# Nanobody Mutants Against a STAS Domain-Containing Protein from Coxiellaceae

Target sequence: MTSNVFKVSGAITFETALALRKRGDRWIEKEKDILVDFQAVDQCNSAGLAVMTAWLRKAKRLNKSIGFIKIPSSLRVIAAVCGMTEILGIE

Starting nanobody, numbered sequentially along the chain: EVQLVESGGGLVQAGGSLRLSCAASGSTGRIIFRRWYRQAPGKQRELVASIDLYGLTRYVDSVKGRFTISRDNAENTLYLQMNSLKPEDTAVYYCWDVRSTNDNYDYWGQGTQVTVSS

Backbone model:
Amino acid sequence: MTSNVFKVSGAITFETALALRKRGDRWIEKEKDILVDFQAVDQCNSAGLAVMTAWLRKAKRLNKSIGFIKIPSSLRVIAAVCGMTEILGIE
Amino acid sequence: EVQLVESGGGLVQAGGSLRLSCAASGSTGRIIFRRWYRQAPGKQRELVASIDLYGLTRYVDSVKGRFTISRDNAENTLYLQMNSLKPEDTAVYYCWDVRSTNDNYDYWGQGTQVTVSS
């Protein structure tokens, strides 16, 4: 029933962001509906927001749906400060 | 806790219309995906229509042009307008959503029966 969950793990930092972005890009290219699950992320900073934004833009260009679930509190706070909670579906 | 309650099902003659509603109560978290599924007797549950956070809609081919999914975000209510109904549309219809909550991320309604007679 739950389809196409892309699980993210480990630290999301500026050093890891490009590789993570590319992995998610390939997932978005394969699937029509994508859920990105952050449950296993243990560290996250503003690079996480940048990656999520890039994925959202790619999904929209490809006419595909993407959603973000189990988002760490640190990333929710960053999104709120940047005024991005609504567009990313974070709360 | 989240509860989804479908309504608007019933018996209708072929060619008729029904409008299904799915009200969410006890809501926490933002709803990011919403779908209608249906299950006819002896068949697997199938996706009927979906709508995402940004308003992108999708439909199974058999209902395109006849069914319209929509939502009222202020009321946390999902709708399915079903026109030109056929006996093949007879099924229990379920709403489903995905939320950004920390615990469970998807929720199901209990279903509403739609019966289309010829």
């Amino acid at each position: 029933m739950t389809s196409n969950v892309f699980k993210v793990s480990g630290a999301i930092t500026f050093e890891t962001a490009l590789a993570l972005r590319k992995r998610g890009d390939r997932w978005i290219e394969k699937e029509k509906d994508i859920l990105v699950d952050f449950q296993a992320v243990d560290q996250c900073n503003s690079a996480g927001l940048a990656v999520m934004t890039a994925w959202l833009r790619k999904a929209k260009r490809l006419n595909k749906s993407i959603g973000f679930i189990k988002i760490p509190s640190s990333l929710r706070v960053i999104a709120a400060v940047c005024g991005m909670t609504e567009i990313l579906g974070i709360e | 806790e989240v509860q989804l309650v479908e309504s608007g099902g019933g018996l209708v003659q072929a060619g008729g219309s029904l409008r299904l509603s799915c009200a969410a109560s006890g809501s926490t978290g933002r709803i990011i995906f919403r779908r209608w599924y249906r299950q006819a007797p002896g068949k697997q549950r199938e996706l009927v229509a979906s709508i995402d956070l940004y308003g992108l809609t999708r439909y199974v081919d058999s209902v395109k042009g006849r069914f319209t999914i929509s939502r009222d975000n202020a009321e946390n209510t999902l709708y399915l307008q079903m026109n030109s109904l056929k006996p093949e549309d007879t099924a229990v219809y379920y709403c489903w959503d995905v939320r950004s909550t920390n615990d469970n991320y998807d929720y199901w309604g209990q279903g509403t029966q739609v019966t289309v007679s010829s």

Everything reported here is computed: a structure prediction model supplies the poses, and a score for its predicted interface, not a laboratory assay, decides whether a mutant counts as better, worse or unchanged.

## CDR1 and the Strand Surface

The first mutant carries one CDR1 swap, threonine in place of Arg30. The predicted effect is positive, and the mutant becomes the current lead. Arg30 lies against the target's Glu86, Gly89 and Glu91, whereas Thr30 touches only Gly89. Elsewhere, the side chain of the binder's Ser100 gains a hydrogen bond to the backbone of Gly89. A smaller residue may simply fit better beside this glycine, since the arginine forms no salt bridge with the nearby glutamates.

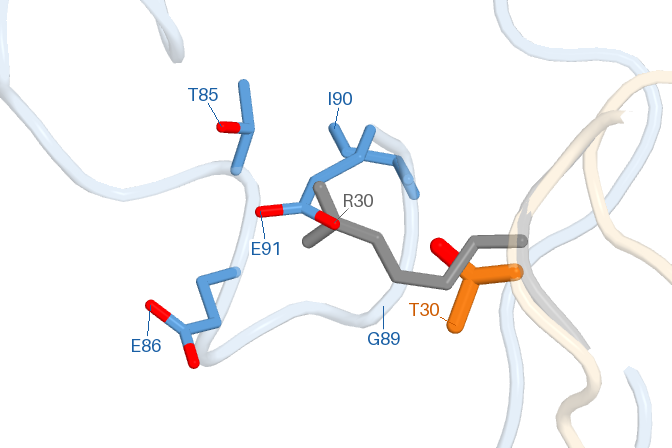
Threonine in place of Arg30, with the old side chain in gray, the new one in orange and target residues Thr85, Glu86, Gly89, Ile90 and Glu91 in blue. In every panel, a dashed line is a polar contact in that particular model; the description keeps to bonds found in a majority of the models.

Next come two CDR1 swaps: serine in place of Ile32 and threonine in place of Phe33. This mutant is far less likely to bind, by the model, and the lead stays as it was. Ile32 rests on the target's Gly67, and Phe33 covers Asp33, Ile34, Leu35, Ser65 and Ile66. The mutant has no reliable predicted pose, so its new contacts cannot be read. Both swaps replace hydrophobic bulk with small polar groups, a likely loss on this surface, though their shares cannot be separated.

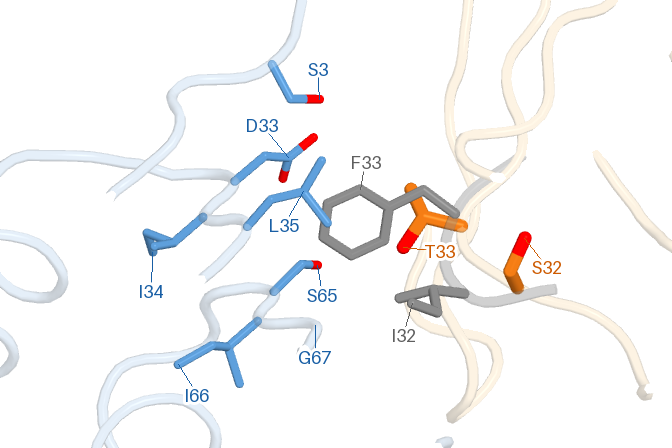
Threonine in place of Phe33 and serine in place of Ile32, laid onto the earlier design's pose, near target residues Ser3, Asp33, Ile34, Leu35, Ser65, Ile66 and Gly67.

## Around Ser65, Asp33 and Lys70

Four swaps follow: isoleucine in place of Thr30 (CDR1), asparagine in place of Asp52 (CDR2), and arginine in place of Asn102 with serine in place of Asp103 (both CDR3). Together they are predicted to be strongly deleterious, and none is kept. Asp52 loses its hydrogen bond to the target's Ser65, while Ile30 shifts from Gly89 to Ile90 and Glu91. Arg102 bonds to the backbone of Ile71 but sits close to Arg76; that like-charge pairing may hurt, although four swaps together leave the cause open.

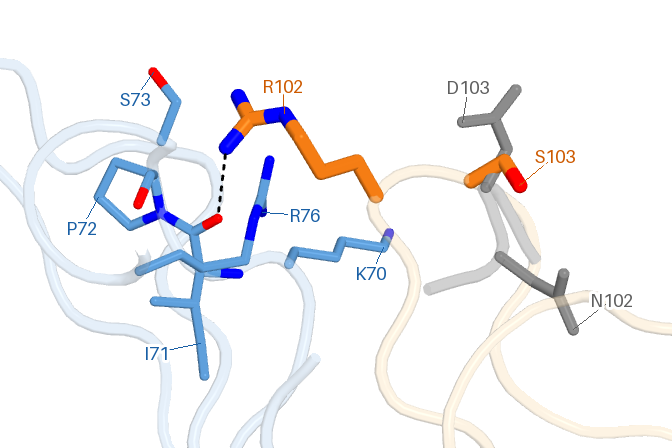
Arginine in place of Asn102 and serine in place of Asp103, with the old binder laid onto the new pose, near target residues Lys70, Ile71, Pro72, Ser73 and Arg76.

Glutamine in place of Arg35 (CDR1), lysine in place of Tyr54 (CDR2) and phenylalanine in place of Tyr105 (CDR3) make up the next mutant. It underperforms the current lead badly in silico and is dropped. Arg35 forms a salt bridge with the target's Asp33 and a hydrogen bond to Ser3. Tyr54 covers Leu56 and Lys60, and Tyr105 covers Leu35, Ile69 and Lys70. No dependable pose is predicted. Glutamine cannot form the salt bridge, and Lys54 would bring positive charge towards Lys60; either could contribute.

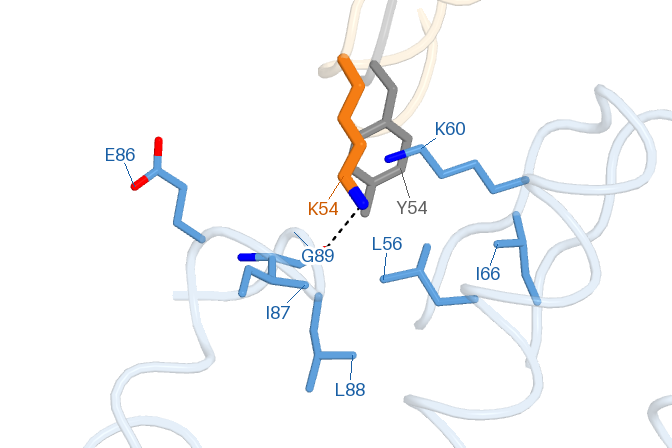
Lysine in place of Tyr54, near target residues Leu56, Lys60, Ile66, Glu86, Ile87, Leu88 and Gly89.

Another four-swap mutant places glutamate at Arg35 in CDR1, then leucine at Val98, threonine at Ser100 and arginine at Asn102 in CDR3. Predicted binding is much weaker, so the current lead remains. Before the swaps, Val98 rests on the target's Leu35, and Ser100 touches Ile90 while its side chain bonds to the backbone of Gly89. The new pose is too uncertain to interpret. Glu35 would face Asp33 with matching negative charge, a plausible but unisolated problem.

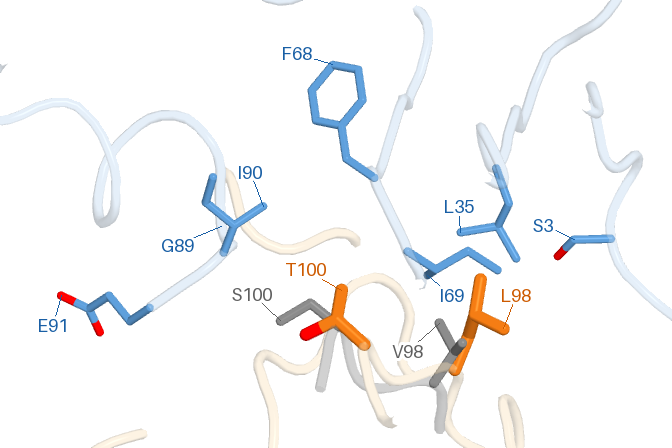
Threonine in place of Ser100 and leucine in place of Val98, laid onto the earlier design's pose, near target residues Ser3, Leu35, Phe68, Ile69, Gly89, Ile90 and Glu91.

Serine in place of Asp103 (CDR3) is then tried alone. The swap is predicted to be neutral, and the lead does not change. Both side chains have only marginal contact with the target's Lys70, which fits the absence of an effect: there is little interaction to lose.

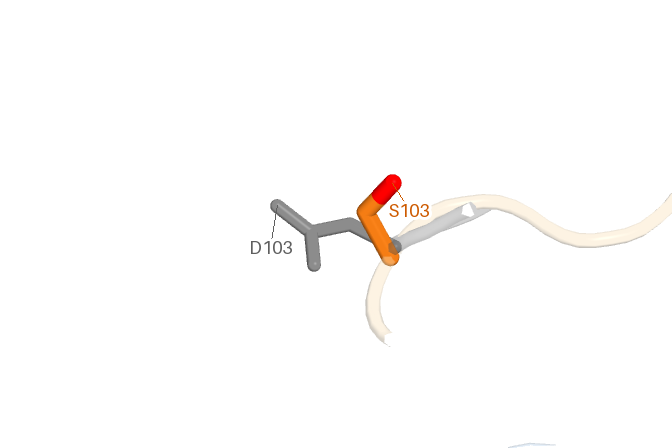
Serine in place of Asp103, with no target residue close enough to be drawn.

## The Strand Surface and the Glu86–Glu91 Segment

Tryptophan in place of Phe33 (CDR1) is paired with tyrosine in place of Leu53 (CDR2). The mutant outperforms the current lead in silico and replaces it. Trp33 keeps all of Phe33's neighbours. Leu53 has little contact, but Tyr53 rests on the target's Glu86 and Gly89 and bonds through its side chain to the backbone of Glu86. Tyr105 also gains a hydrogen bond to Asp37, while Arg35 and Ser100 each lose one. Added aromatic surface and a new polar contact may both help; the pair is not separated.

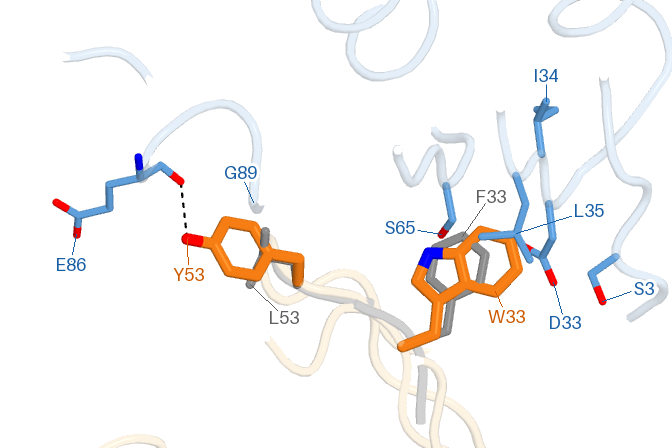
Tryptophan in place of Phe33 and tyrosine in place of Leu53, near target residues Ser3, Asp33, Ile34, Leu35, Ser65, Glu86 and Gly89.

The next mutant has isoleucine in place of Thr28 and methionine in place of Arg34 (CDR1), leucine in place of Tyr54 (CDR2) and serine in place of Asn102 (CDR3). It is more likely to bind, by the model, and all four swaps carry forward. Positions 28 and 34 have no steady target contact before or after. Leu54 gives up most of Tyr54's contact with Leu56, Lys60 and Ile87, yet Tyr53 moves from Glu86 onto Ile87, and Trp33 gains a hydrogen bond to Ser65. Less bulk at 54 may make room for Tyr53, but the contacts do not show which swap matters.

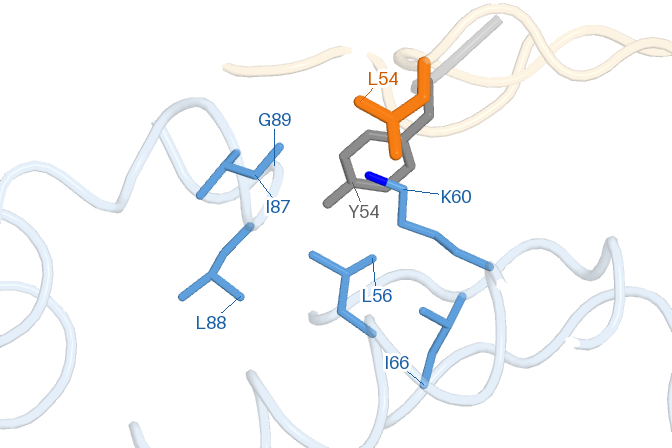
Leucine in place of Tyr54, near target residues Leu56, Lys60, Ile66, Ile87, Leu88 and Gly89.

Leucine in place of Trp33 (CDR1) and methionine in place of Ser100 (CDR3) come next. The predicted effect is strongly negative, and the lead stands. Trp33 covers the target's Asp33, Ile34, Leu35 and Ser65 and bonds to Ser65; Ser100 touches Ile90 and bonds to the backbone of Glu91. With no trustworthy pose, the replacements' contacts are unknown. Neither new side chain can readily replace the hydrogen bond it removes, which may explain part of the loss.

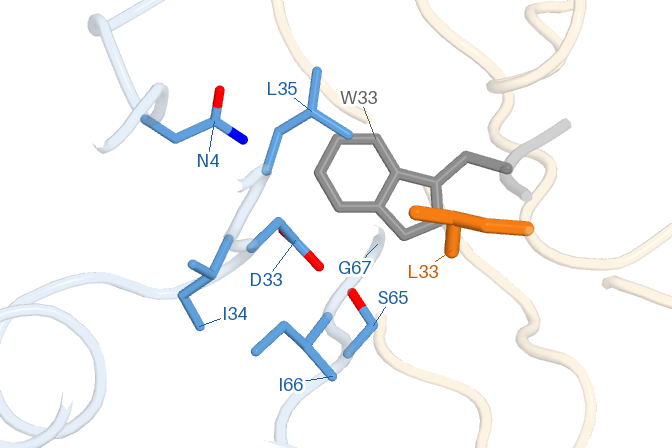
Leucine in place of Trp33, near target residues Asn4, Asp33, Ile34, Leu35, Ser65, Ile66 and Gly67.

Serine in place of Gly29 and tyrosine in place of Ile32 (CDR1) are combined with leucine in place of Arg99 and leucine in place of Ser100 (CDR3). The model expects far weaker binding than for the current lead, which is retained. Ile32 rests on the target's Gly67, and Ser100 holds its contacts with Ile90 and Glu91, while Gly29 and Arg99 have only slight contact with the target. Tyr32 may be too large beside Gly67, but the pose is unreliable, so this remains a guess.

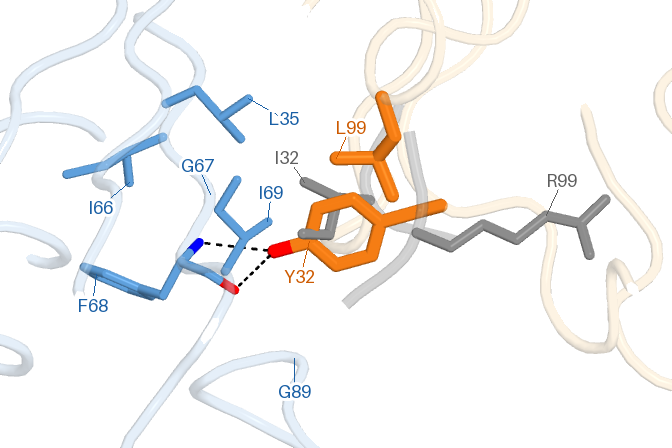
Tyrosine in place of Ile32 and leucine in place of Arg99, near target residues Leu35, Ile66, Gly67, Phe68, Ile69 and Gly89.

## CDR2 at Ser65 and CDR3 at Lys70

Glutamate in place of Asp52 (CDR2) is a single swap. It is predicted to be strongly deleterious, leaving the lead unchanged. Glu52 keeps the hydrogen bond to the target's Ser65 but loses close packing there. CDR1 shifts too: Thr30 trades Gly89 for Glu91 and loses its bond to that residue's backbone, and Ile32 leaves Gly67. Charge is conserved, so the longer side chain is the likelier source of the disturbance.

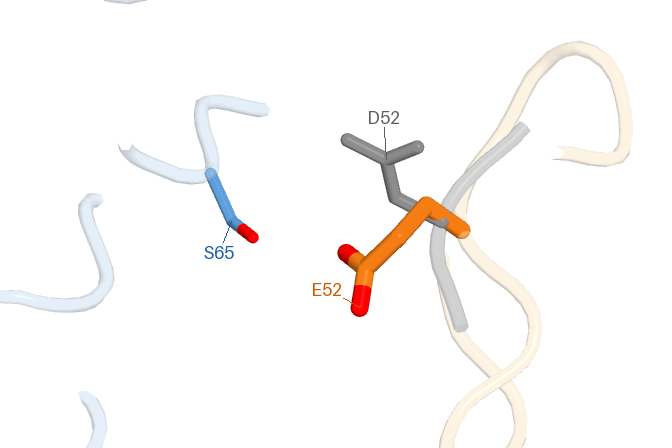
Glutamate in place of Asp52, near target residue Ser65.

Leucine in place of Ile32 (CDR1), isoleucine in place of Tyr53 (CDR2), and aspartate in place of Ser100 with glycine in place of Asp103 (CDR3) form the following mutant. It falls far behind the current lead in predicted binding and is discarded. Tyr53 covers the target's Ile87, Leu88 and Gly89 and bonds through its side chain to the backbones of Ile87 and Leu88. Isoleucine cannot make those bonds, a probable cost. No clear pose emerges, and the four effects stay entangled.

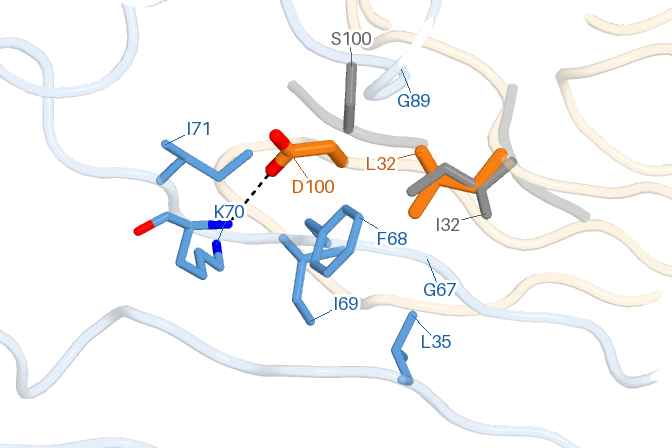
Aspartate in place of Ser100 and leucine in place of Ile32, near target residues Leu35, Gly67, Phe68, Ile69, Lys70, Ile71 and Gly89.

Arginine in place of Thr30 and phenylalanine in place of Trp33, both in CDR1, restore the starting residues at these positions. The mutant is much less likely to bind, by the model, and the lead holds. Arg30 now forms a salt bridge with the target's Glu86, and Phe33 still covers the strand surface, but the bond from Trp33 to Ser65 is gone. Tyr53 also loses its bond to the backbone of Leu88, and Ser100 leaves Ile90. Apparently the new salt bridge does not compensate for these losses.

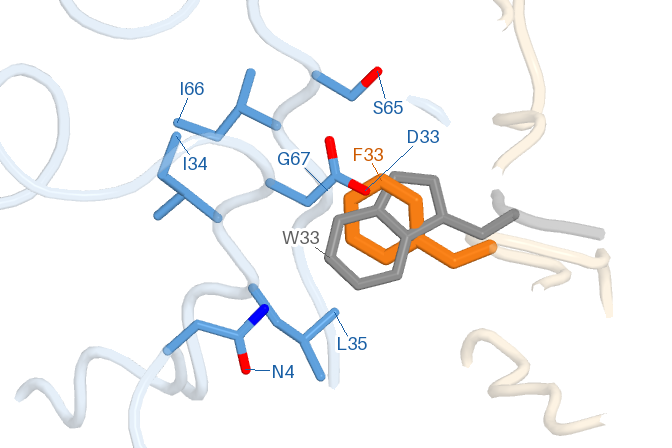
Phenylalanine in place of Trp33, near target residues Asn4, Asp33, Ile34, Leu35, Ser65, Ile66 and Gly67.

In CDR3, valine replaces Trp96 and tryptophan replaces Ser102. Predicted binding drops sharply, and neither swap is kept. Trp96 rests on the target's Met1, a contact Val96 does not make. Trp102 gains contact with Lys70, while the bonds from Trp33 to Ser65 and from Ser100 to the backbone of Glu91 disappear. The larger residue at 102 may disturb the pose, but losing Trp96 could matter equally.

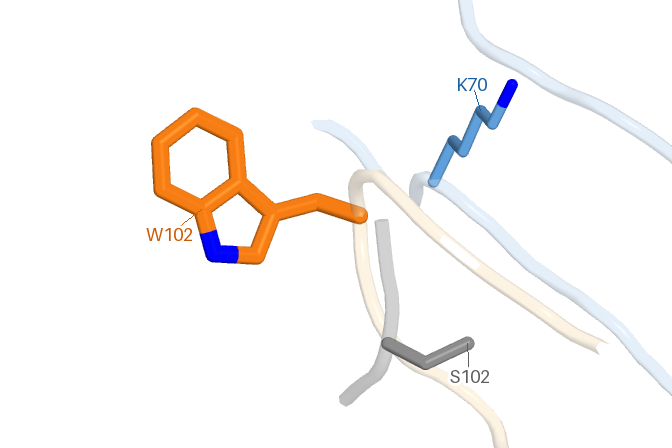
Tryptophan in place of Ser102, with the old binder laid onto the new pose, near target residue Lys70.

Tryptophan in place of Asp52 and glutamate in place of Arg58 (CDR2) join glycine in place of Ser102 (CDR3). The predicted effect is positive, and this mutant is the new current lead. Trp52 spreads over the target's Leu56, Lys60, Ser65 and Ile66 and bonds through its side chain to the backbone of Ile66. Glu58 still touches Lys32, but it replaces Arg58's salt bridge to Asp33 with a like-charge approach. Gly102, like Ser102, has only slight contact with Lys70. The broad aromatic contact of Trp52 is the likeliest source of the gain, though it is not tested alone.

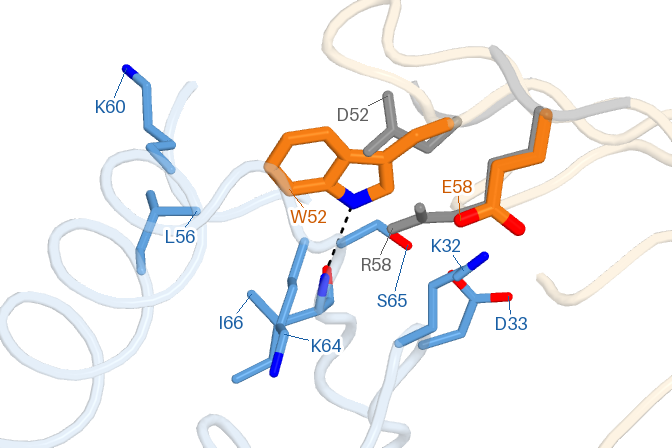
Glutamate in place of Arg58 and tryptophan in place of Asp52, near target residues Lys32, Asp33, Leu56, Lys60, Lys64, Ser65 and Ile66.

## CDR3 at Both Edges, with CDR1 Between

Alanine in place of Ser100 and phenylalanine in place of Tyr105 are both CDR3 swaps. This mutant is far worse than the current lead in silico and goes no further. Ser100 touches the target's Ile90 and bonds to the backbone of Glu91; Tyr105 covers Val5, Asp37, Ile69 and Lys70 and bonds to Asp37. Each swap removes a hydroxyl group, so lost hydrogen bonding is a reasonable explanation, even without a dependable new pose.

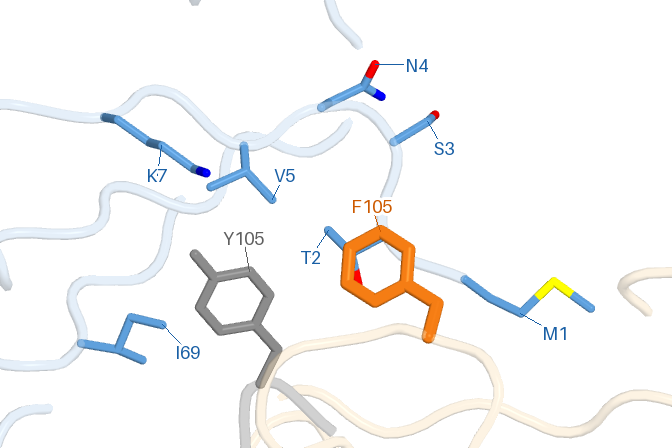
Phenylalanine in place of Tyr105, laid onto the earlier design's pose, near target residues Met1, Thr2, Ser3, Asn4, Val5, Lys7 and Ile69.

Three CDR1 swaps are made together: leucine in place of Thr30, serine in place of Ile32 and lysine in place of Arg35. The outcome is a large predicted loss, and the lead is unchanged. Thr30 bonds to the target's Glu91 and its backbone, Ile32 rests on Gly67, and Arg35 pairs with Asp33. Leu30 cannot make Thr30's side-chain bonds, which may be part of the cost. Lys35 keeps the positive charge, so charge loss is not the explanation there. The pose is too uncertain to say more.

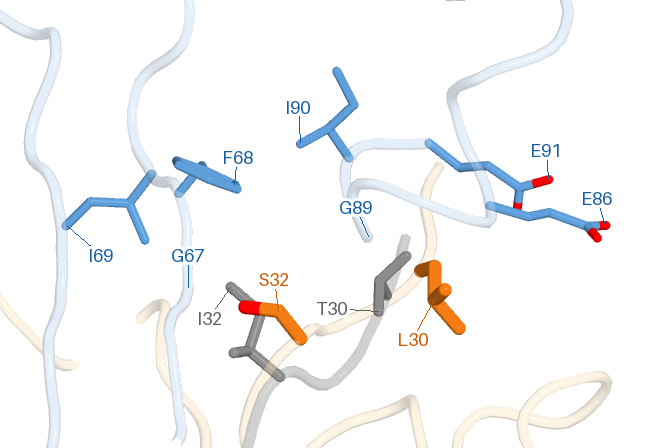
Leucine in place of Thr30 and serine in place of Ile32, near target residues Gly67, Phe68, Ile69, Glu86, Gly89, Ile90 and Glu91.

Glutamate in place of Ser100 is paired with phenylalanine in place of Tyr105, again in CDR3. Predicted binding is far weaker, and the current lead survives. Glu100 gains a salt bridge with the target's Arg76 and still touches Ile90, but the serine's bond to the backbone of Glu91 is lost, as are both of Thr30's bonds at Glu91. Phe105 touches only Leu35 and no longer bonds to Asp37. The added salt bridge evidently does not offset the combined losses.

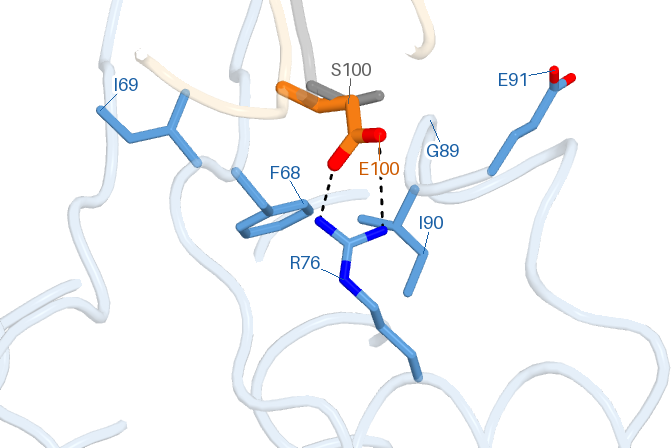
Glutamate in place of Ser100, near target residues Phe68, Ile69, Arg76, Gly89, Ile90 and Glu91.

## The Final Interface

The overall best is the mutant with Trp52, Glu58 and Gly102, which also carries the earlier accepted swaps. Its predicted binding is far stronger than that of the starting design.

Final nanobody: EVQLVESGGGLVQAGGSLRLSCAASGSIGTIIWMRWYRQAPGKQRELVASIWYLGLTEYVDSVKGRFTISRDNAENTLYLQMNSLKPEDTAVYYCWDVRSTGDNYDYWGQGTQVTVSS

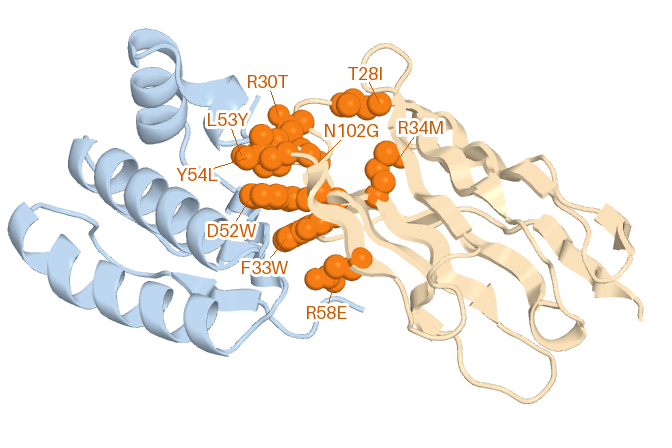
The whole final complex, with the target in pale blue, the binder in pale orange and the side chains that differ from the start as orange spheres.

## What This Target Wants from a Binder

The predictions favor broad aromatic side chains over the target's strand surface. Position 33 suits tryptophan; threonine, leucine and a return to phenylalanine all appear in losing mutants, though always with other swaps. At 52, tryptophan arrives in a winning group, while glutamate loses on its own. Tyrosine at 53 adds contact and side-chain bonds along Ile87–Gly89.

Small polar residues look best at positions 30 and 100, near the target's Gly89–Glu91 edge. Threonine at 30 improves on arginine when tested alone. Serine at 100 is favored over every replacement tried, whether larger, smaller or charged, but none is tested singly. Ile32 likewise appears best left beside Gly67.

Keeping Arg35 opposite Asp33 and Tyr105 beside Asp37 is prudent: every mutant that changes either one loses, always in company. Position 54 tolerates leucine within a winning group, and 103 accepts serine without a predicted change. At 102, small residues appear in winning groups, while arginine and tryptophan appear only in losing ones. The main things to avoid are polar replacements in the hydrophobic center, bulkier residues at position 30, and trading established contacts for a single new salt bridge.